Target, Rieske 2Fe-2S domain-containing protein from Bacteria: MKASSDYSPGTSRPAGEYPVGQASDFSERQARVFVINGIEIGVYRRGSRFYAYRNTCPHQGGPVCEGMVLGKVEPNVEGDRTITGERFSEDLLHIVCPWHGYEYDLTTGRCVTDSRMRLRTHDVVQRGEELYVRA

Starting antibody Fv, VH then VL, numbered sequentially along each chain: VH: EVQLQESGPGLVKPSETLSLTCTVSGDSVTNSHWNWIRQPPGRALEWMGYISLGGRTYYSLSLRSRITISRDTSKNQYSLRLSSVTAADTAMYYCALIDQSSYALAYWGQGTTVTVSS VL: DIVLTQSPSSLSASVGDRVTITCRASESIKKMRYSFLHWFQQKPGKAPKLLIYLASILQSGVPSRFSGSGSGTDFTLTISSLQPEDFATYYCQQYTFPSSTFGQGTKLEIK

Structures and outcomes alike were computed by a structural model, not measured, so every effect described here is a likely but unverified prediction.

## Variant 1: VH 31, 33 and 56 with VL 31

The starting design was the first reference. This variant carried VH Asn31Asp/His33Phe/Arg56Phe and VL Lys31Pro. In the CDR-H1 loop, Asn31 hydrogen-bonded to target Gln30 and also packed against Arg32, while the His33 side chain hydrogen-bonded to the backbone of target Glu66. Arg56, in CDR-H2, formed salt bridges with target Glu40 and Glu66 and lay against Pro63. VL Lys31, in CDR-L1, rested on target His100.

The modelled interaction became much weaker, and the reference stayed as it was. The binding pose shifted. Asp31 touched only Gln30, Phe33 moved to Pro98, Phe56 kept only Pro63, and Pro31 had no lasting contact. A likely contributor is that Phe56 has no charge to pair with the two glutamates, though the four mutations were not separated.

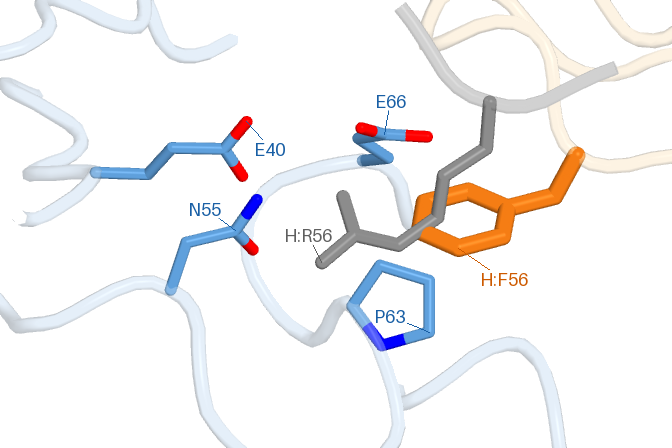
VH Arg56Phe is shown beside target Glu40, Asn55, Pro63 and Glu66, with the old side chain in gray, the new one in orange and the target's residues in blue. These views use one predicted model apiece and draw its polar contacts as dashes; the text goes by what most predictions agree on, which may be fewer bonds.

## Variant 2: VH 27 and 100 with VL 57

The mutations were VH Asp27Thr/Gln100Thr and VL Ile57Met. Asp27 had no steady target contact. Gln100, in CDR-H3, hydrogen-bonded through its side chain to the backbones of target Ala31, Cys65 and Gly67, and its own backbone paired with that of Val69. VL Ile57, in CDR-L2, packed against target Glu86 and Phe88.

Predicted binding was essentially unchanged, so the reference stood. Thr100 kept a single hydrogen bond, to the backbone of target Arg29, and Met57 kept only Phe88. The contacts do not explain why so much could be lost at VH 100 without a predicted cost.

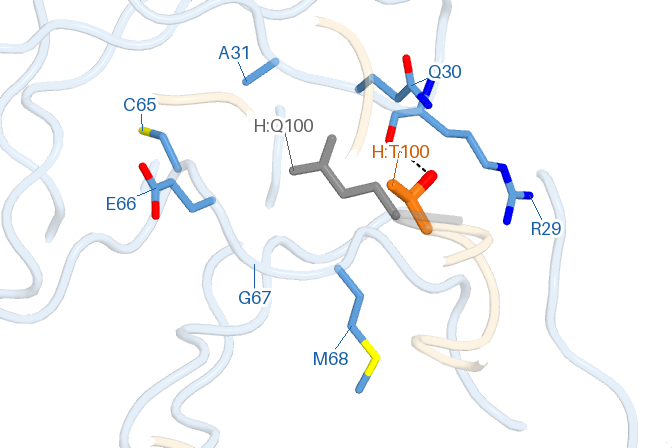
VH Gln100Thr is shown among target Arg29, Gln30, Ala31, Cys65, Glu66, Gly67 and Met68.

## Variant 3: VH 53 with VL 53 and 57

This variant combined VH Leu53Arg with VL Tyr53Leu/Ile57Leu. VH Leu53, in CDR-H2, packed against target Val33 and Glu66. VL Tyr53, a framework residue beside CDR-L2, packed on target Phe88, which VL Ile57 also touched along with Glu86.

It was predicted to bind more weakly, and none of the mutations was kept. VH Arg53 hydrogen-bonded to the backbones of target Cys65 and Gly67 and stayed against Glu66, but left Val33. VL Leu53 lost its steady contact, and Leu57 held only Phe88. One plausible reason is that a charged side chain suits the nonpolar Val33 poorly.

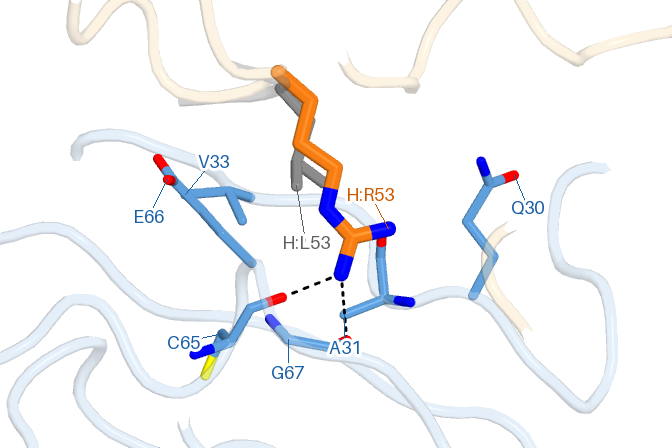
VH Leu53Arg is shown near target Gln30, Ala31, Val33, Cys65, Glu66 and Gly67.

## Variant 4: VH 27 and 56 with VL 97

Here the mutations were VH Asp27Gly/Arg56Lys and VL Phe97Ile. Asp27 again had no target contact to lose, Arg56 held its salt bridges with target Glu40 and Glu66, and VL Phe97, in CDR-L3, packed on target Trp99.

The predicted effect was neutral, and the reference did not change. Lys56 preserved both salt bridges while giving up Pro63, and Ile97 covered Pro98 as well as Trp99. Retaining the positive charge at VH 56 probably accounts for much of this tolerance.

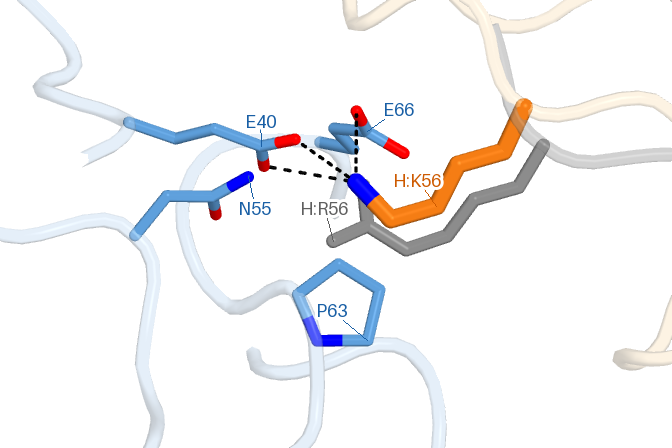
VH Arg56Lys is shown beside target Glu40, Asn55, Pro63 and Glu66.

## Variant 5: VH 53 and 103 with VL 34

The mutations were VH Leu53Met/Tyr103Trp and VL Tyr34Phe. VH Leu53 sat on target Val33 and Glu66, and Tyr103, in CDR-H3, on Gly67 and Met68. VL Tyr34, in CDR-L1, packed among target Met68, Leu70, Val96 and Glu103, and hydrogen-bonded to Glu103.

This variant was predicted to bind more tightly, and all three mutations entered the new reference. Met53 kept both of its neighbors, Trp103 covered Met68 and Pro98, and Phe34 kept all its packing without the hydrogen bond. Phe34 may have helped by removing a polar hydroxyl from a largely nonpolar pocket, but no variant tested it alone.

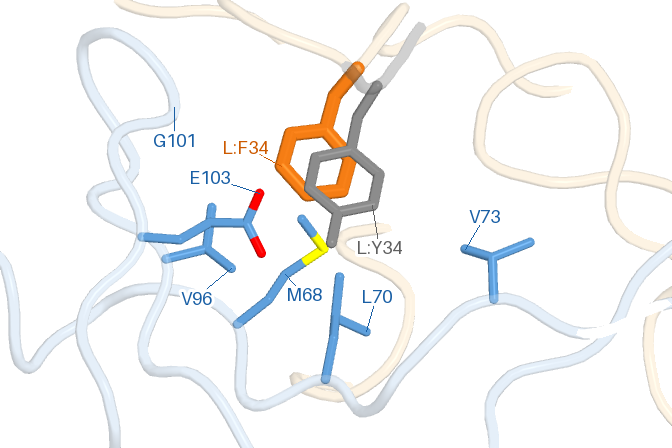
VL Tyr34Phe is shown among target Met68, Leu70, Val73, Val96, Gly101 and Glu103.

## Variant 6: VH 31 and 52 with VL 34 and 53

Against the new reference, this variant carried VH Asn31Arg/Ser52Lys and VL Phe34Tyr/Tyr53Phe. Asn31 now packed only on target Gln30, Ser52 in CDR-H2 hydrogen-bonded to Glu66, Phe34 filled its mostly nonpolar pocket, and VL Tyr53 grazed Phe88.

The modelled interaction weakened, leaving the reference in place. Arg31 lay against target Arg32, a like charge. Lys52 gained a salt bridge with Glu66, but the hydrogen bonds from VH His33 and Gly54 to that residue disappeared. Tyr34 regained its bond to Glu103, and VL Phe53 packed on Phe88. The longer Lys52 may have crowded its neighbors around Glu66.

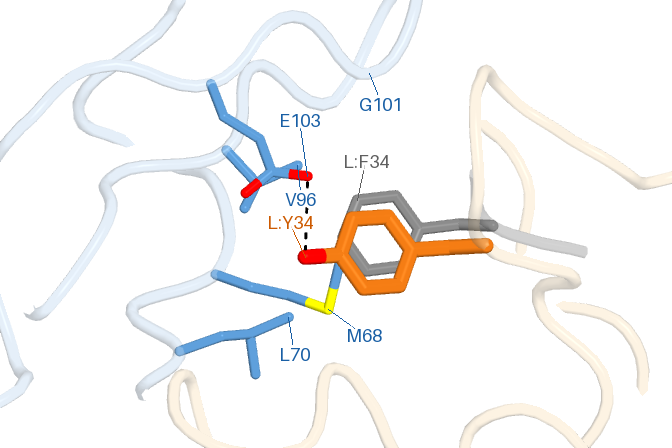
VL Phe34Tyr is shown among target Met68, Leu70, Val96, Gly101 and Glu103.

## Variant 7: VH 30 with VL 32 and 57

The mutations were VH Thr30Arg and VL Met32Arg/Ile57Asn. Thr30, in CDR-H1, made no steady contact. VL Met32, in CDR-L1, packed on target Gly101 and Tyr102, and Ile57 on Glu86 and Phe88.

No real change in binding was predicted, and the reference remained. VH Arg30 only brushed target Gln30. VL Arg32 reached His100 as well as Gly101 and Tyr102, with a hydrogen bond to Tyr102, while Asn57 kept Phe88 alone. Gains at VL 32 may have been offset by the loss at VL 57.

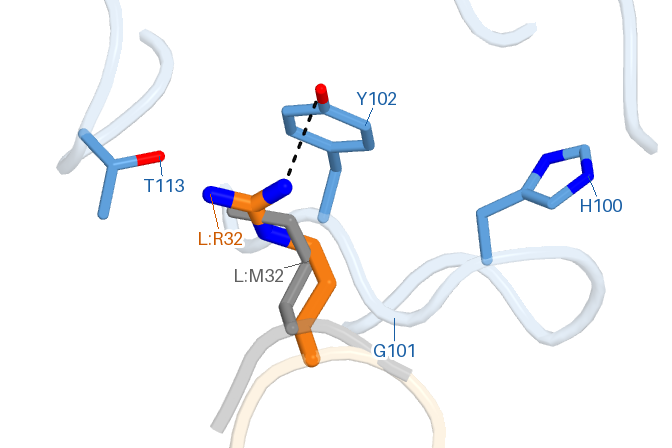
VL Met32Arg is shown beside target His100, Gly101, Tyr102 and Thr113.

## Variant 8: VH 53 with VL 32 and 97

This variant joined VH Met53Leu to VL Met32Arg/Phe97Tyr. VH Met53 touched target Val33 and Glu66, VL Met32 touched Gly101 and Tyr102, and Phe97 packed on Trp99.

Predicted affinity held level, so nothing was carried forward. Leu53 made the same contacts as Met53, and Tyr97 stayed on Trp99. VL Arg32 again spread over His100, Gly101 and Tyr102, this time hydrogen-bonding to Thr113. The neutral result fits swaps that largely preserved size and character at VH 53 and VL 97.

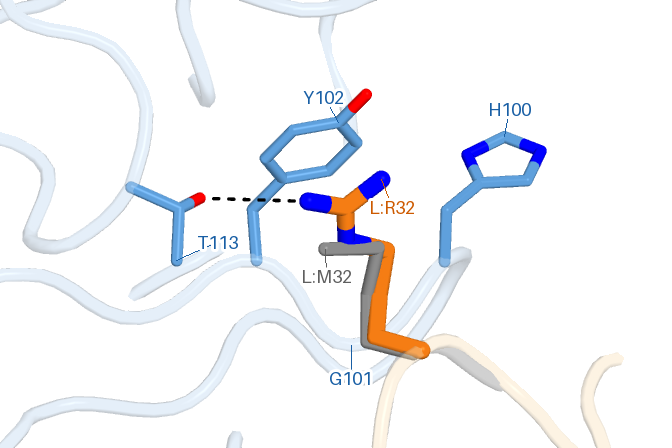
VL Met32Arg is shown beside target His100, Gly101, Tyr102 and Thr113.

## Variant 9: VL 34, 57 and 58

All three mutations were in VL: Phe34Leu/Ile57Val/Leu58Met. Phe34 packed on target Met68, Leu70, Val96 and Glu103, Ile57 on Glu86 and Phe88, and Leu58 only skimmed Glu86.

The prediction barely moved, and the reference was retained. Leu34 held only Leu70, Val57 held only Phe88, and Met58 made glancing contact with Asn76, Thr84 and Glu86. The contacts do not show why the lost packing cost so little, though all three positions stayed nonpolar.

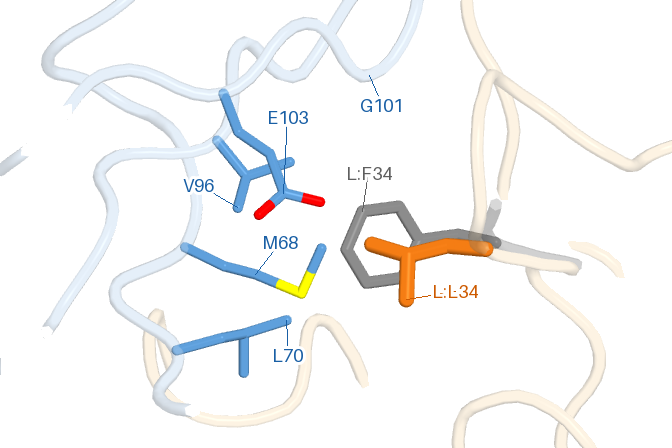
VL Phe34Leu is shown among target Met68, Leu70, Val96, Gly101 and Glu103.

## Variant 10: VH 103 with VL 32 and 57

The mutations were VH Trp103Phe and VL Met32Gly/Ile57Lys. Trp103 covered target Met68 and Pro98, Met32 packed on Gly101 and Tyr102, and Ile57 on Glu86 and Phe88.

The predicted effect was negative, and the reference stood. Phe103 exchanged Pro98 for Gly67. Gly32 offered only a backbone-to-backbone hydrogen bond with target His100, and Lys57 kept Phe88. Glycine has no side chain to cover Gly101 and Tyr102, which may have contributed.

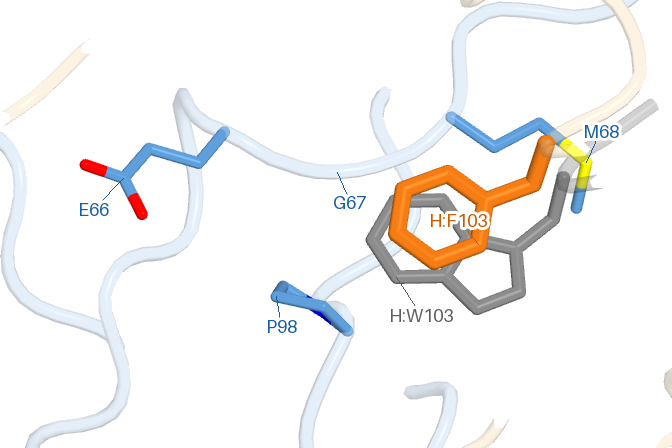
VH Trp103Phe is shown near target Glu66, Gly67, Met68 and Pro98.

## Variant 11: VH 34 with VL 32 and 34

This variant carried VH Trp34Arg and VL Met32Gly/Phe34Tyr. VH Trp34, in CDR-H1, had no steady target contact. VL Met32 lay on target Gly101 and Tyr102, and VL Phe34 occupied the pocket around Met68, Leu70 and Val96.

Weaker binding was predicted, and the reference was unchanged. VH Arg34 also made no target contact. VL Gly32 again had only its backbone bond to His100, and VL Tyr34 recovered the hydrogen bond to Glu103. Losing the side chain at VL 32 may have mattered, but the contacts cannot show what the VH mutation contributed.

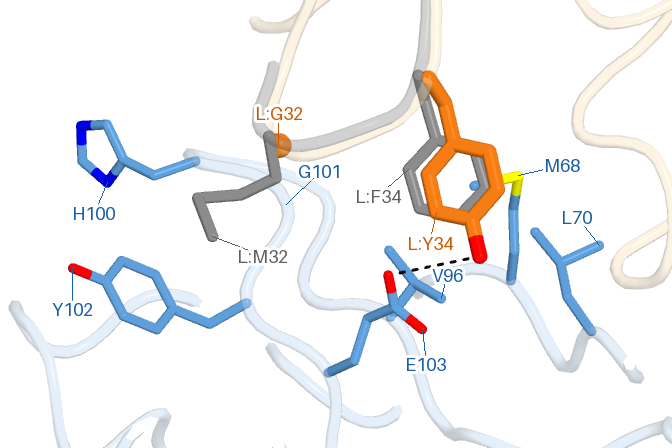
VL Phe34Tyr and Met32Gly are shown among target Met68, Leu70, Val96, His100, Gly101, Tyr102 and Glu103.

## Variant 12: VH 53 and 102 with VL 53 and 97

The mutations were VH Met53Tyr/Ser102Thr and VL Tyr53His/Phe97Met. VH Met53 packed on target Val33 and Glu66, and Ser102, in CDR-H3, skimmed Met68. VL Tyr53 lightly touched Phe88, and Phe97 packed on Trp99.

The modelled interaction was weaker, so the reference persisted. VH Tyr53 kept Val33 but not Glu66, Thr102 still only skimmed Met68, and VL His53 lost Phe88. Met97 added Pro63 and Pro98 to Trp99. The bulkier tyrosine may fit less well at VH 53 than leucine or methionine.

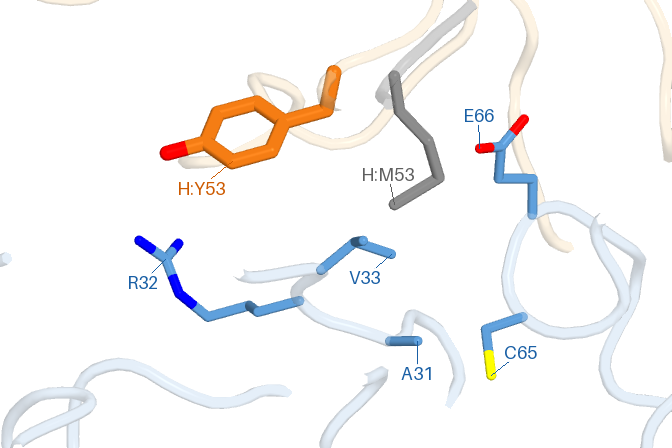
VH Met53Tyr is shown near target Ala31, Arg32, Val33, Cys65 and Glu66.

## Variant 13: VH 30, 52 and 100

This variant was VH Thr30Arg/Ser52Thr/Gln100Glu. Thr30 had no steady contact, Ser52 hydrogen-bonded to target Glu66, and the Gln100 side chain hydrogen-bonded to the backbone of Gly67.

Predicted binding fell sharply, and the reference was kept. Arg30 hydrogen-bonded to target Gln30 and Thr52 preserved the bond to Glu66, but Glu100 only packed on Gln30, and contacts from VH His33 and Met53 to Glu66 vanished. A negative charge introduced near Glu66 is a plausible cause.

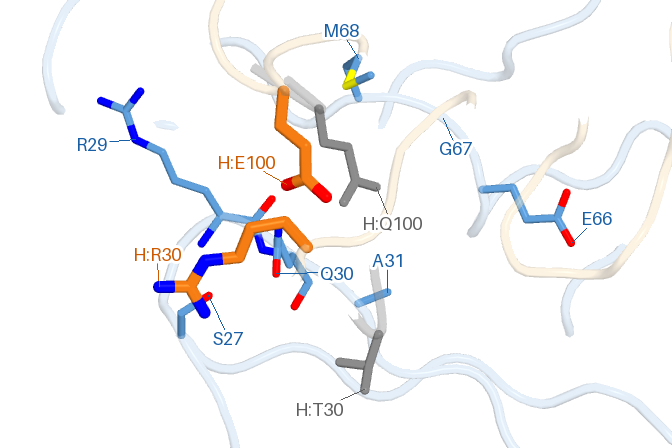
VH Gln100Glu and Thr30Arg are shown among target Ser27, Arg29, Gln30, Ala31, Glu66, Gly67 and Met68.

## Variant 14: VH 30, 32 and 53 with VL 32

The mutations were VH Thr30Arg/Ser32Tyr/Met53Leu and VL Met32Arg. VH Thr30 and Ser32, both in CDR-H1, had no steady contact. Met53 packed on target Val33 and Glu66, and VL Met32 on Gly101 and Tyr102.

The predicted effect was positive, and all four mutations joined the reference. VH Arg30 hydrogen-bonded to the backbone of target Val33 despite lying near the like-charged Arg32. VH Tyr32 hydrogen-bonded to Gln30, Leu53 kept its contacts, and VL Arg32 covered His100, Gly101 and Tyr102. The new polar contacts may have helped, but their shares cannot be separated.

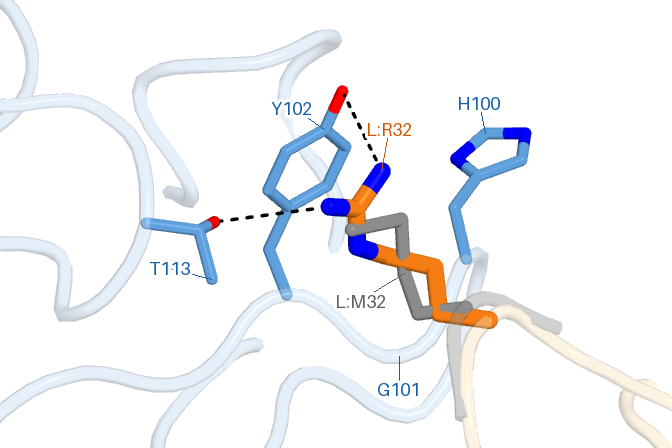
VL Met32Arg is shown beside target His100, Gly101, Tyr102 and Thr113.

## Variant 15: VH 30 and 100 with VL 54

This variant carried VH Arg30Tyr/Gln100Val and VL Leu54Tyr. Arg30 bonded to the backbone of target Val33, and Gln100 to the backbones of Ala31, Cys65, Gly67 and Val69. VL Leu54, in CDR-L2, packed on Met68 and Phe88.

It was predicted to bind far more weakly, and the reference held. Tyr30 only packed on target Arg32, Val100 on Arg29 and Gln30, and VL Tyr54 kept its neighbors. Valine's side chain cannot hydrogen-bond, a likely handicap where Gln100 had met exposed backbone.

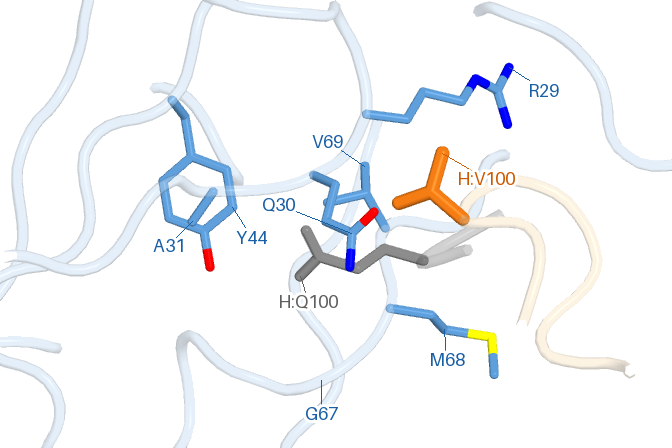
VH Gln100Val is shown among target Arg29, Gln30, Ala31, Tyr44, Gly67, Met68 and Val69.

## Variant 16: VH 52 and 103 with VL 98

The mutations were VH Ser52Thr/Trp103Tyr and VL Pro98Lys. Ser52 hydrogen-bonded to target Glu66, Trp103 packed on Met68 and Pro98, and VL Pro98, in CDR-L3, had no steady contact.

Tighter binding was predicted, and all three mutations were adopted. Thr52 kept its bond to Glu66, and VL Lys98 packed on Trp99. VH Tyr103 hydrogen-bonded to the backbone of Glu66 while packing on Glu66, Gly67 and Met68. Its hydroxyl, absent from Phe103, may have helped, although the starting design's Tyr103 lacked that bond.

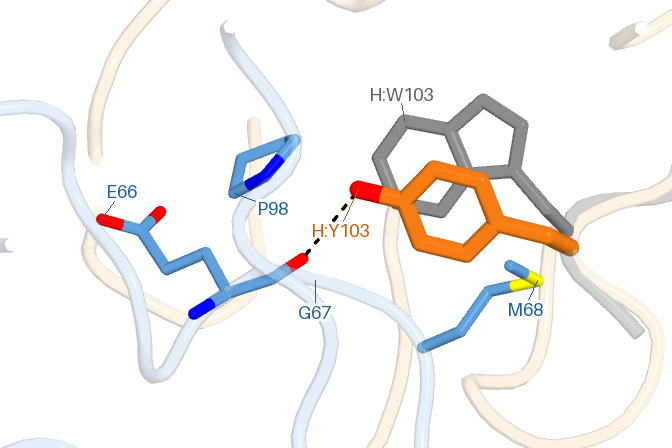
VH Trp103Tyr is shown near target Glu66, Gly67, Met68 and Pro98.

## The overall best

Variant 16 was the overall best, with far tighter predicted binding than the starting design. It differed from the start by VH Thr30Arg/Ser32Tyr/Ser52Thr and VL Met32Arg/Tyr34Phe/Pro98Lys; VH 53 and 103 had returned to Leu and Tyr.

Final design, VH then VL: VH: EVQLQESGPGLVKPSETLSLTCTVSGDSVRNYHWNWIRQPPGRALEWMGYITLGGRTYYSLSLRSRITISRDTSKNQYSLRLSSVTAADTAMYYCALIDQSSYALAYWGQGTTVTVSS VL: DIVLTQSPSSLSASVGDRVTITCRASESIKKRRFSFLHWFQQKPGKAPKLLIYLASILQSGVPSRFSGSGSGTDFTLTISSLQPEDFATYYCQQYTFKSSTFGQGTKLEIK

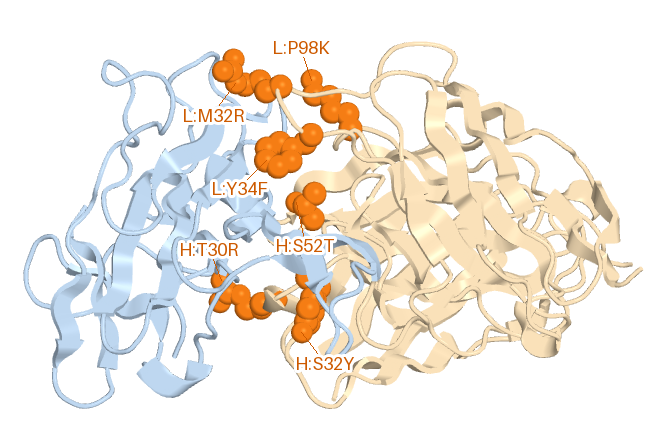
The whole final complex is shown with the target in pale blue, the binder in pale orange and the side chains that differ from the start as orange spheres.

## What this target wants from a binder

The predictions favored a VH surface built around target Glu66. VH 56 needs a positive charge: lysine was tolerated, while phenylalanine appeared in a much weaker variant. Serine or threonine suited VH 52, and leucine or methionine suited VH 53, where arginine and tyrosine came with losses. At VH 100, glutamine is the safest choice. Threonine was neutral, but glutamate and valine accompanied large losses. An aromatic residue belongs at VH 103, with tyrosine in the best design.

On the VL side, position 34 favors a nonpolar side chain against target Met68, Leu70 and Val96. Arginine at VL 32 can cover His100, Gly101 and Tyr102, whereas glycine leaves them bare. Tyrosine is the cautious choice at VL 53, since all three replacements appeared in weaker variants. VL 57 tolerated several residues.

The main things to avoid are acidic groups near Glu66, loss of the charge at VH 56, and nonpolar side chains where VH 100 meets target backbone. Most of these lessons come from combined mutations, so they remain predictions to test one at a time.